Recognizing an acidic face of ferredoxin with an antibody Fv

An isoleucine on a loop, its hydrocarbon side chain set among aspartates and glutamates, is the most distinctive residue of this site on ferredoxin, a small electron-carrying protein. The structures and binding effects described here all came from a model, and nothing was measured at the bench.

The target sequence was: MADKADKVPENVPGPYYVDEECIACGICIETAPENFKMNEDGSKAYVYRQPETDEEIDTCEDALAECPVDAIGNDG

The starting antibody was: VH: DVQLVESGGGLVQPGGSRKLSCAASGFTFSNYNMHWVRQAPEMGLEWVAYINGNGNSTYYGDTVKGRFTISRDNPKNTLFLQMTSLRSEDTAMYYCARRIDRSAEGMGFFDYWGQGTSVTVSS VL: NIMLTQSPSSLAVSAGERVTMSCKSTQSLYIPNINRNMLAWYQQKPGQSPKLLIYWASTRASGVPDRFTGSGSGTDFTLTINSVQPEDLAVYYCHQSFYRRTFGGGTKLEIK

This is the structural model for those sequences.
């Protein structure tokens, strides 16, 4: 599970976040492009906008479930 | 020894409901993401549902979304699959599977599966 | 979804023979940052649940005999059994954990 004590600093406040175990694979950005993007140096993804609709929440939960290193949390 | 034991299968009418259980032992259950995977004789293996270690995140395959609910009772080391609006296409052996932890060799794959419980949807 | 196509669908060989089977993915399963392919092979013996055989395309799981070898990268993957034993009678499935977790259709291995 992701560790909210280890959030990447670029995350906006809210329940969804990326932690420092992220490997920059880009899957979460393809899955939930309205919510995740890559940081400037390409080393980590981060949440730039929290989900607002039921559909966006569903795609963020898909990204969370699919992260190969479990770096995405929703308890932030 | 890690063990996963499914139960609760059986014969059910189309449109009916069934709740499957998976009893876990031999590991700290709450540390692991858990999955349901099903196997039909002619359709092979299909991933069904995911739940994370503390139970606050769930996700479903497209064929079961809206009809199935995954849940867990961590104090009792038990995983559940509540199935509703069952169809003949849901006929399968249902397995619970443990996802390898992100810090371990083989992270993201399933290292342990139960023996399965059979669900037959037939009129 | 990422489709995995296995070939052949079945084969029969004598004990001691070398067997090769294929798994092809519609999308690359390679993650450069960790230098890993998110592809596993599972063995399912008759009447049993699947057992993890190979992970990350080429790493044997604990307790798996060294006659089992996984290879390949990207979209093309191979499972090889160098000297087939009678207990290797099973269906072999490839499985991807890259996106939305799918399985191949299986390759059934029979021993003459």
């Amino acid at each position: 599970m992701a560790d909210k004590a280890d959030k990447v600093p670029e995350n906006v406040p809210g329940p969804y976040y990326v932690d420092e175990e992220c490997i920059a694979c880009g899957i979460c950005i393809e899955t939930a492009p309205e919510n995740f993007k890559m940081n400037e140096d390409g080393s980590k993804a981060y949440v730039y906008r929290q989900p607002e609709t039921d559909e966006e929440i569903d795609t963020c939960e898909d990204a969370l479930a699919e992260c190969p290193v479990d770096a995405i949390g929703n308890d932030g | 020894d890690v063990q996963l034991v499914e139960s609760g299968g059986g014969l059910v009418q189309p449109g009916g409901s069934r709740k499957l259980s998976c009893a876990a032992s031999g590991f700290t259950f709450s540390n692991y993401n858990m999955h349901w995977v099903r196997q039909a004789p002619e359709m092979g293996l299909e991933w069904v549902a995911y739940i994370n270690g503390n139970g606050n995140s769930t996700y479903y395959g497209d064929t079961v979304k809206g009809r199935f609910t995954i849940s867990r009772d961590n104090p009792k080391n038990t995983l559940f699959l509540q199935m509703t609006s069952l169809r003949s296409e849901d006929t399968a052996m249902y397995y619970c599977a443990r996802r390898i932890d992100r810090s371990a060799e083989g992270m993201g794959f399933f290292d342990y599966w139960g023996q399965g419980t059979s669900v037959t949807v037939s009129s | 979804n990422i489709m995995l196509t296995q070939s052949p669908s079945s084969l029969a060989v004598s004990a001691g023979e070398r067997v090769t089977m294929s798994c092809k993915s519609t999308q690359s399963l390679y993650i450069p940052n960790i230098n890993r392919n998110m592809l596993a092979w599972y063995q399912q013996k008759p009447g049993q649940s699947p057992k993890l055989l190979i992970y990350w395309a080429s790493t044997r799981a604990s307790g798996v005999p060294d006659r089992f070898t996984g290879s390949g990268s990207g979209t093309d993957f191979t499972l090889t059994i160098n000297s087939v034993q009678p207990e290797d009678l099973a269906v072999y499935y490839c499985h991807q954990s890259f996106y939305r977790r799918t399985f191949g259709g299986g390759t059934k291995l029979e021993i003459k």

Numbering is sequential along each chain. Antibody residues are marked VH or VL, and unmarked residues belong to ferredoxin. At the start, VL covered that isoleucine, I23, along with I27. VH CDR-H2 lay against the helix bearing E61, L64 and A65, while CDR-H3 reached D19, E21 and D70. Each mutant was built on, and compared with, the best design so far, called the working design.

VH M107R, in CDR-H3, was predicted to stabilize the complex. Methionine had only rested against V69. Arginine kept that contact and added a salt bridge and a backbone hydrogen bond to E21, probably because its long stem could cover the valine while its charged tip reached the acid. This mutant became the working design.

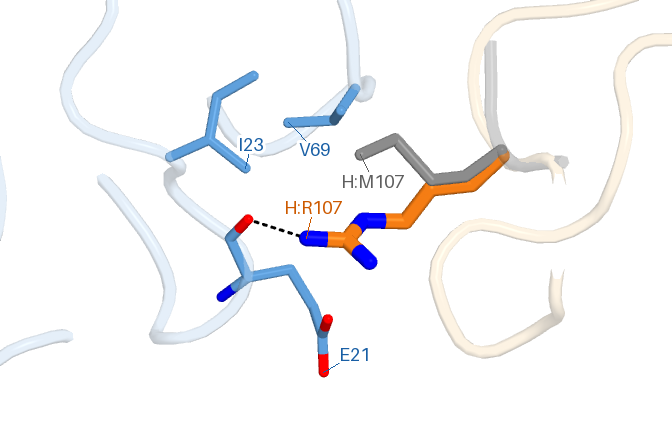
VH M107R near E21, I23 and V69, with the old binder laid onto the new pose, the old side chain gray, the new one orange and target residues blue. These views use one predicted model apiece and draw its polar contacts as dashes; the text follows the consensus of the predictions, so the two can differ.

VH R102H, in the same loop, left predicted binding about the same. Arginine had formed salt bridges with D6, D19 and E21. Histidine instead hydrogen-bonded to D19 and the M1 backbone and lay against E21 and D70, which may have made up for the lost ion pairs. The arginine stayed.

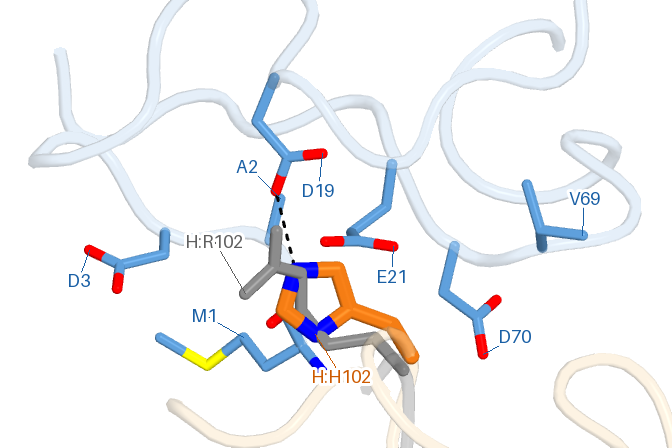
VH R102H with M1, D19, E21 and D70.

With VH S57T + G108A, predicted binding was stronger. In CDR-H2, threonine preserved serine's hydrogen bonds to E61 and N74 and added packing against E61 and L64, as its extra methyl group would allow. The CDR-H3 alanine only grazed P68 and V69. The threonine offered the more visible explanation, but neither swap was tested alone. Both were carried forward.

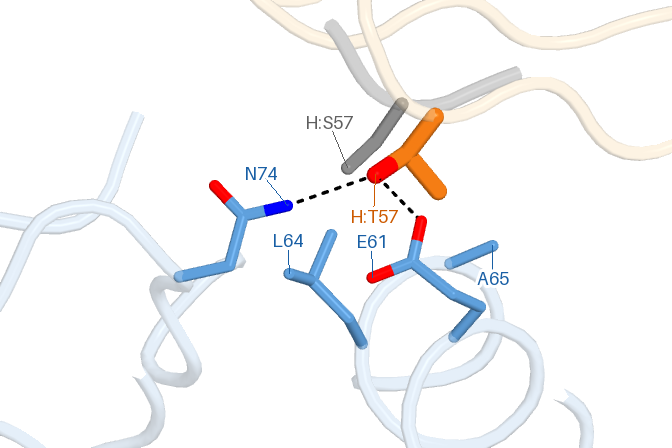
VH S57T with E61, L64, A65 and N74.

VL F98V, in CDR-L3, was predicted to destabilize the complex greatly. Phenylalanine had covered C25 and I27, whereas valine scarcely reached I27 and E66. The short side chain presumably left this nonpolar patch uncovered, and the swap was dropped.

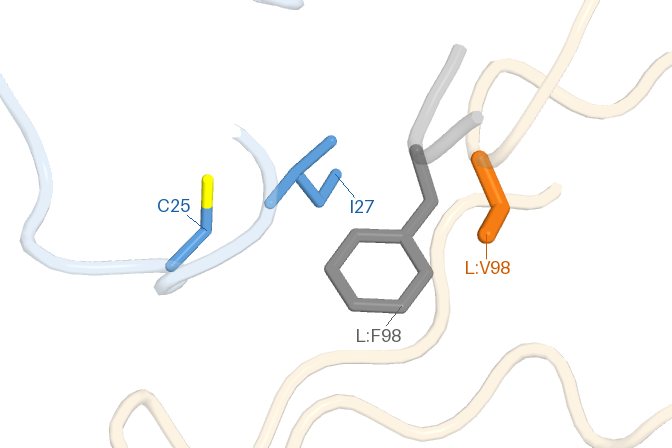
VL F98V with C25 and I27.

VL F98L made little difference to predicted binding. Leucine, one carbon longer than valine, kept the contacts with both C25 and I27. The position therefore seemed to need nonpolar reach rather than an aromatic ring. The working design retained phenylalanine.

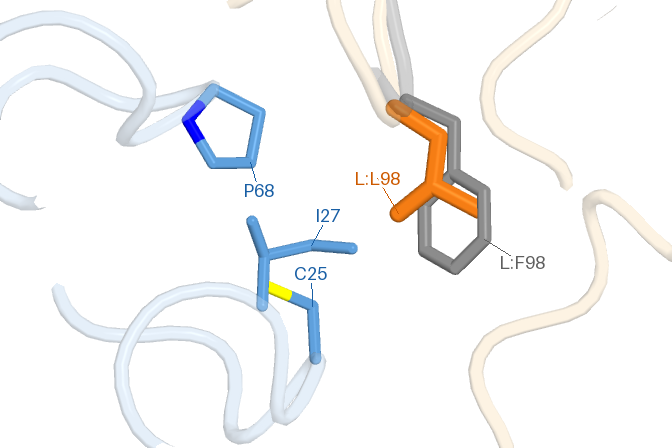
VL F98L with C25, I27 and P68.

VH Y50R made the antibody much less likely to bind, by the model. This CDR-H2 tyrosine had packed against L64 and A65. Arginine traded that packing for a salt bridge with D70, and the nearby hydrogen bonds from VH N56 to N74 and VH T57 to E61 disappeared. Even on an acidic target, a new ion pair apparently could not replace the ring, so tyrosine stayed.

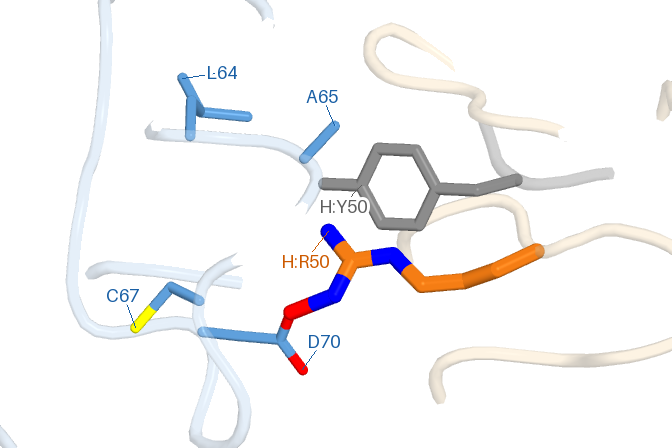
VH Y50R with L64, A65 and D70.

The combination VH G53I + VL I31N + VL N33L was expected to hurt badly. The CDR-H2 glycine had only brushed M1. In CDR-L1, the isoleucine had covered I23 and C25, and the asparagine had touched A24 and hydrogen-bonded to the S43 backbone. The model could not place the mutant reliably, so no new contacts could be read and no single swap blamed. All were discarded.

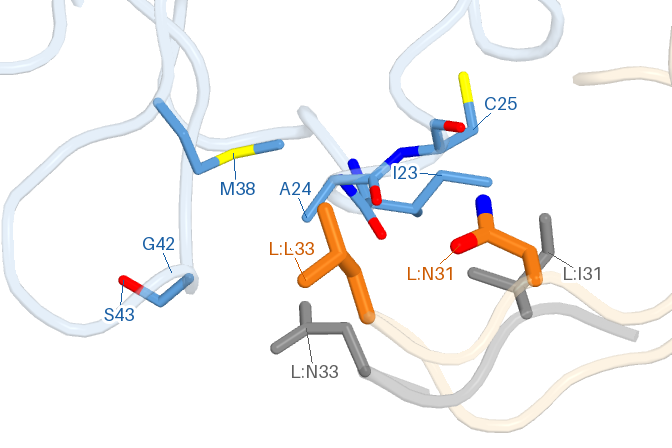
VL N33L and VL I31N, with the mutant laid onto the earlier pose, near I23, A24, C25 and S43.

Predicted binding hardly moved with VH S30N + VL R101S. The CDR-H1 position remained at the fringe, just touching M1. In CDR-L3, serine lost arginine's hydrogen bond to the A65 backbone and found no lasting replacement, suggesting that this bond was dispensable. Neither swap was kept.

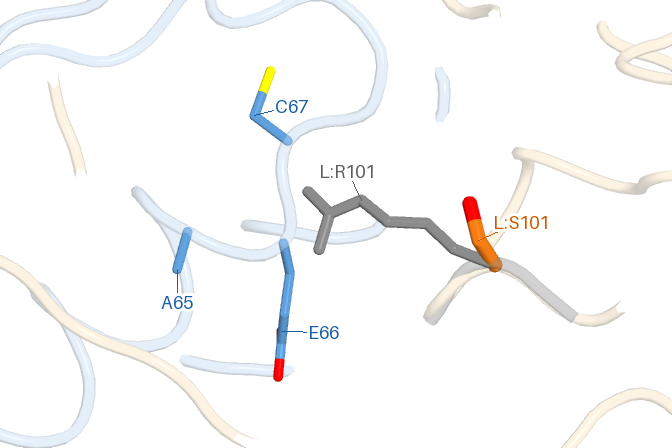
VL R101S with A65, E66 and C67.

VL I34N, in CDR-L1, weakened predicted binding. Asparagine still lay against I23, but a polar amide is a poorer match for a hydrocarbon side chain. Contacts also shifted in CDR-H3, where VH R107 took over the D19 salt bridge from VH R102, so the cost may not have been purely local. Isoleucine was retained.

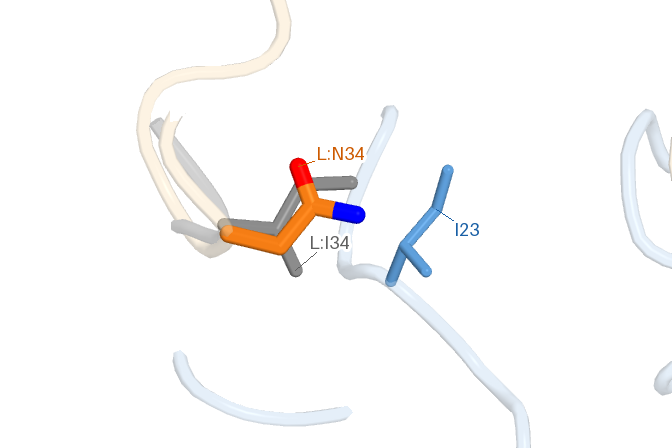
VL I34N beside I23.

For VH A108V + VL R101Y, the model predicted severe destabilization. The alanine had sat just within reach of P68 and V69, and the arginine had bonded to the A65 backbone. No trustworthy pose emerged for the mutant. Since serine had been tolerated at VL 101, crowding by valine or tyrosine seemed likelier than loss of that bond, though this remained conjecture. The pair was dropped.

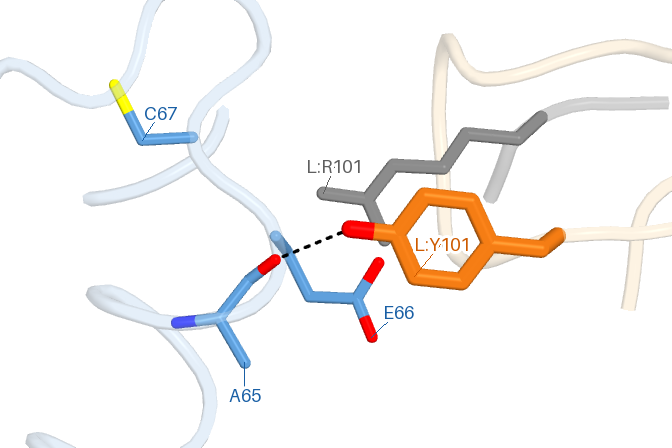
VL R101Y with A65, E66 and C67.

VH R107Q was expected neither to help nor to hurt appreciably. Glutamine gave up the salt bridge but hydrogen-bonded to E21 and still packed against V69. Taken with the earlier methionine, this suggested that a polar tip able to engage E21 mattered more than a full charge. The working design kept arginine.

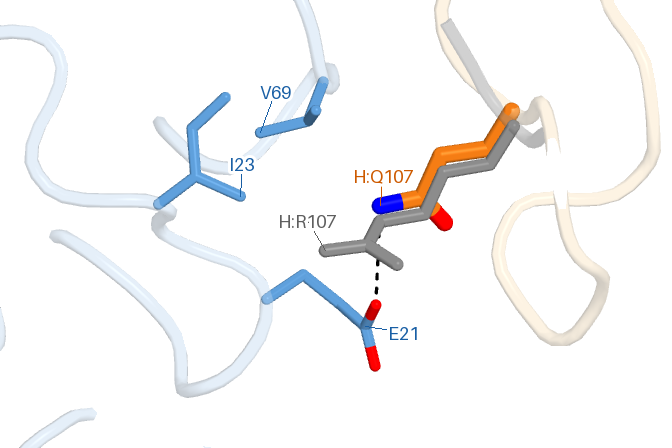
VH R107Q with E21, I23 and V69.

VH R102H + VL I34L was less likely to bind, by the model. This time histidine held no lasting target contact, where arginine had engaged M1, D19 and E21. Leucine still touched I23, but backbone hydrogen bonds from VH R99 to C67 and VH R107 to E21 were lost. Histidine had been neutral in an earlier working design, so the cause could have been leucine's different branching, the changed background or the combination. Neither swap was adopted.

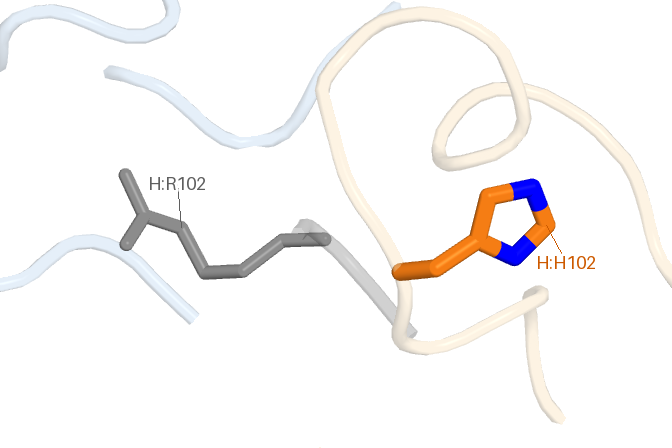
VH R102H, with the old binder laid onto the new pose and no target residue close enough to be drawn.

VL Y99G, in CDR-L3, was expected to hurt. Tyrosine had lain across I27 and E66, both of which glycine hardly reached, and VL M38 also lost its contact with I23. Removing the ring probably uncovered the helical surface and may have loosened the loop. The tyrosine stayed.

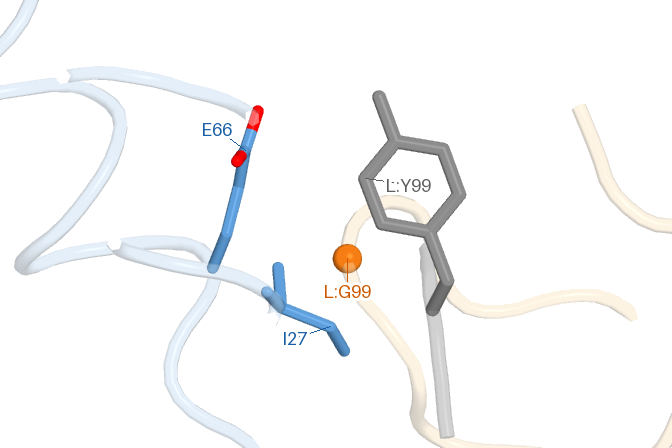
VL Y99G with I27 and E66.

Predicted binding was far weaker with VH T57G. Glycine could supply neither threonine's hydrogen bonds to E61 and N74 nor its packing against E61 and L64. VH N52 picked up a bond to N74, apparently without compensating. Serine and threonine had both offered a hydroxyl here, which pointed to that group as an anchor, although glycine's flexibility may also have contributed. Threonine was kept.

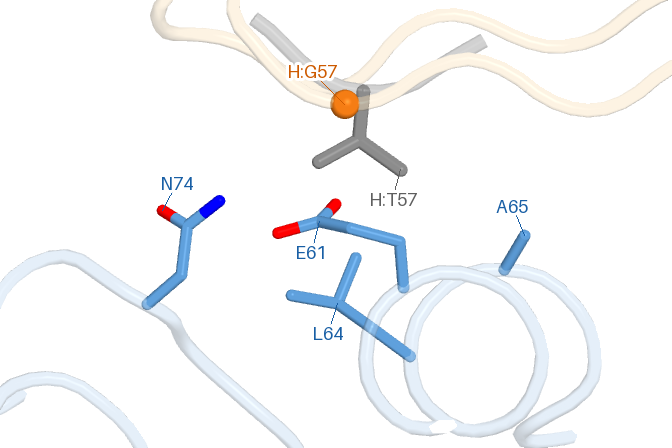
VH T57G with E61, L64, A65 and N74.

VH Y50N was predicted to destabilize the complex heavily. Asparagine lost L64 and only skimmed A65, and the same neighboring hydrogen bonds to N74 and E61 vanished as with arginine. The shared pattern suggested that tyrosine both covered the helix and held CDR-H2 in position. It remained in the working design.

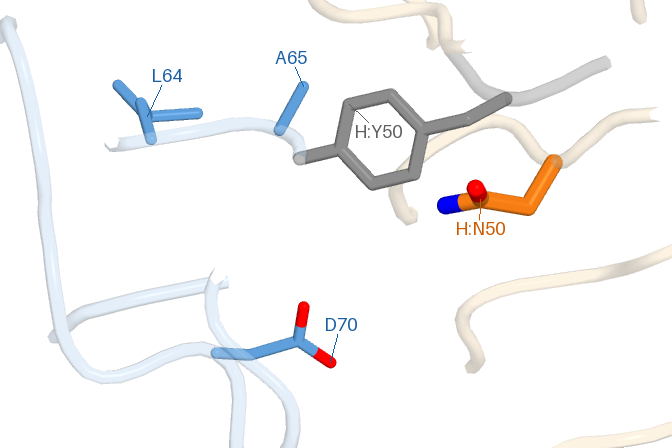
VH Y50N with L64, A65 and D70.

VH R99K + VH S103G + VL F98L was expected to help. In CDR-H3, lysine kept the D70 salt bridge and the hydrogen bond to the P68 backbone, while giving up arginine's bond to C67 and its packing. Serine had made no persistent contact, but glycine hydrogen-bonded to E21 through its backbone, perhaps because the loop could now bend closer. Leucine again covered C25 and I27. It had been neutral alone, which pointed toward the VH swaps without distinguishing between them. All three were carried forward.

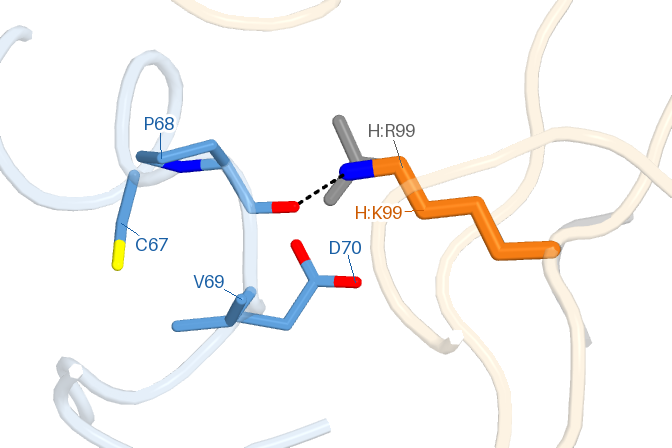
VH R99K with C67, P68, V69 and D70.

That mutant was the best overall, carrying VH S57T + R99K + S103G + M107R + G108A and VL F98L. Its interface was modelled with confidence, and its predicted binding was far stronger than that of the starting antibody.

The final sequence was: VH: DVQLVESGGGLVQPGGSRKLSCAASGFTFSNYNMHWVRQAPEMGLEWVAYINGNGNTTYYGDTVKGRFTISRDNPKNTLFLQMTSLRSEDTAMYYCARKIDRGAEGRAFFDYWGQGTSVTVSS VL: NIMLTQSPSSLAVSAGERVTMSCKSTQSLYIPNINRNMLAWYQQKPGQSPKLLIYWASTRASGVPDRFTGSGSGTDFTLTINSVQPEDLAVYYCHQSLYRRTFGGGTKLEIK

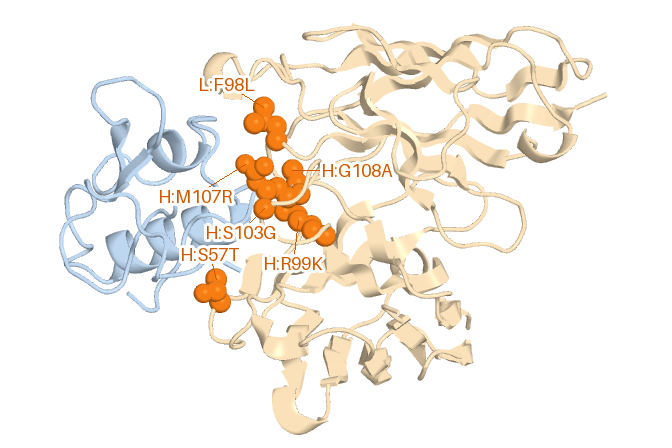
The whole final complex, with ferredoxin pale blue, the antibody pale orange and side chains that differ from the start as orange spheres.

On this target, the predictions favor well-fitted nonpolar cover with polar contacts around it. The helix at L64 and A65 is best met by tyrosine at VH 50, supported by a small hydroxyl side chain at VH 57 that bonds to E61 and N74. The patch formed by I23, C25 and I27 calls for phenylalanine or leucine at VL 98, tyrosine at VL 99 and, among the residues tried, isoleucine at VL 34. Along the acidic loops, the favored arrangement has a basic residue at VH 99 facing D70 and arginine or glutamine at VH 107 spanning V69 and E21, with arginine the safer choice at VH 102.

The predictions argue against shortening the side chains at VH 50, VH 57, VL 98 or VL 99 until they lose their partners, placing an amide at VL 34, or trading the packing on L64 and A65 for an extra charge. Adding bulk at VH 108 and VL 101 together is also disfavored, as is the combined alteration of VH 53, VL 31 and VL 33, although the individual costs of those swaps remain unknown.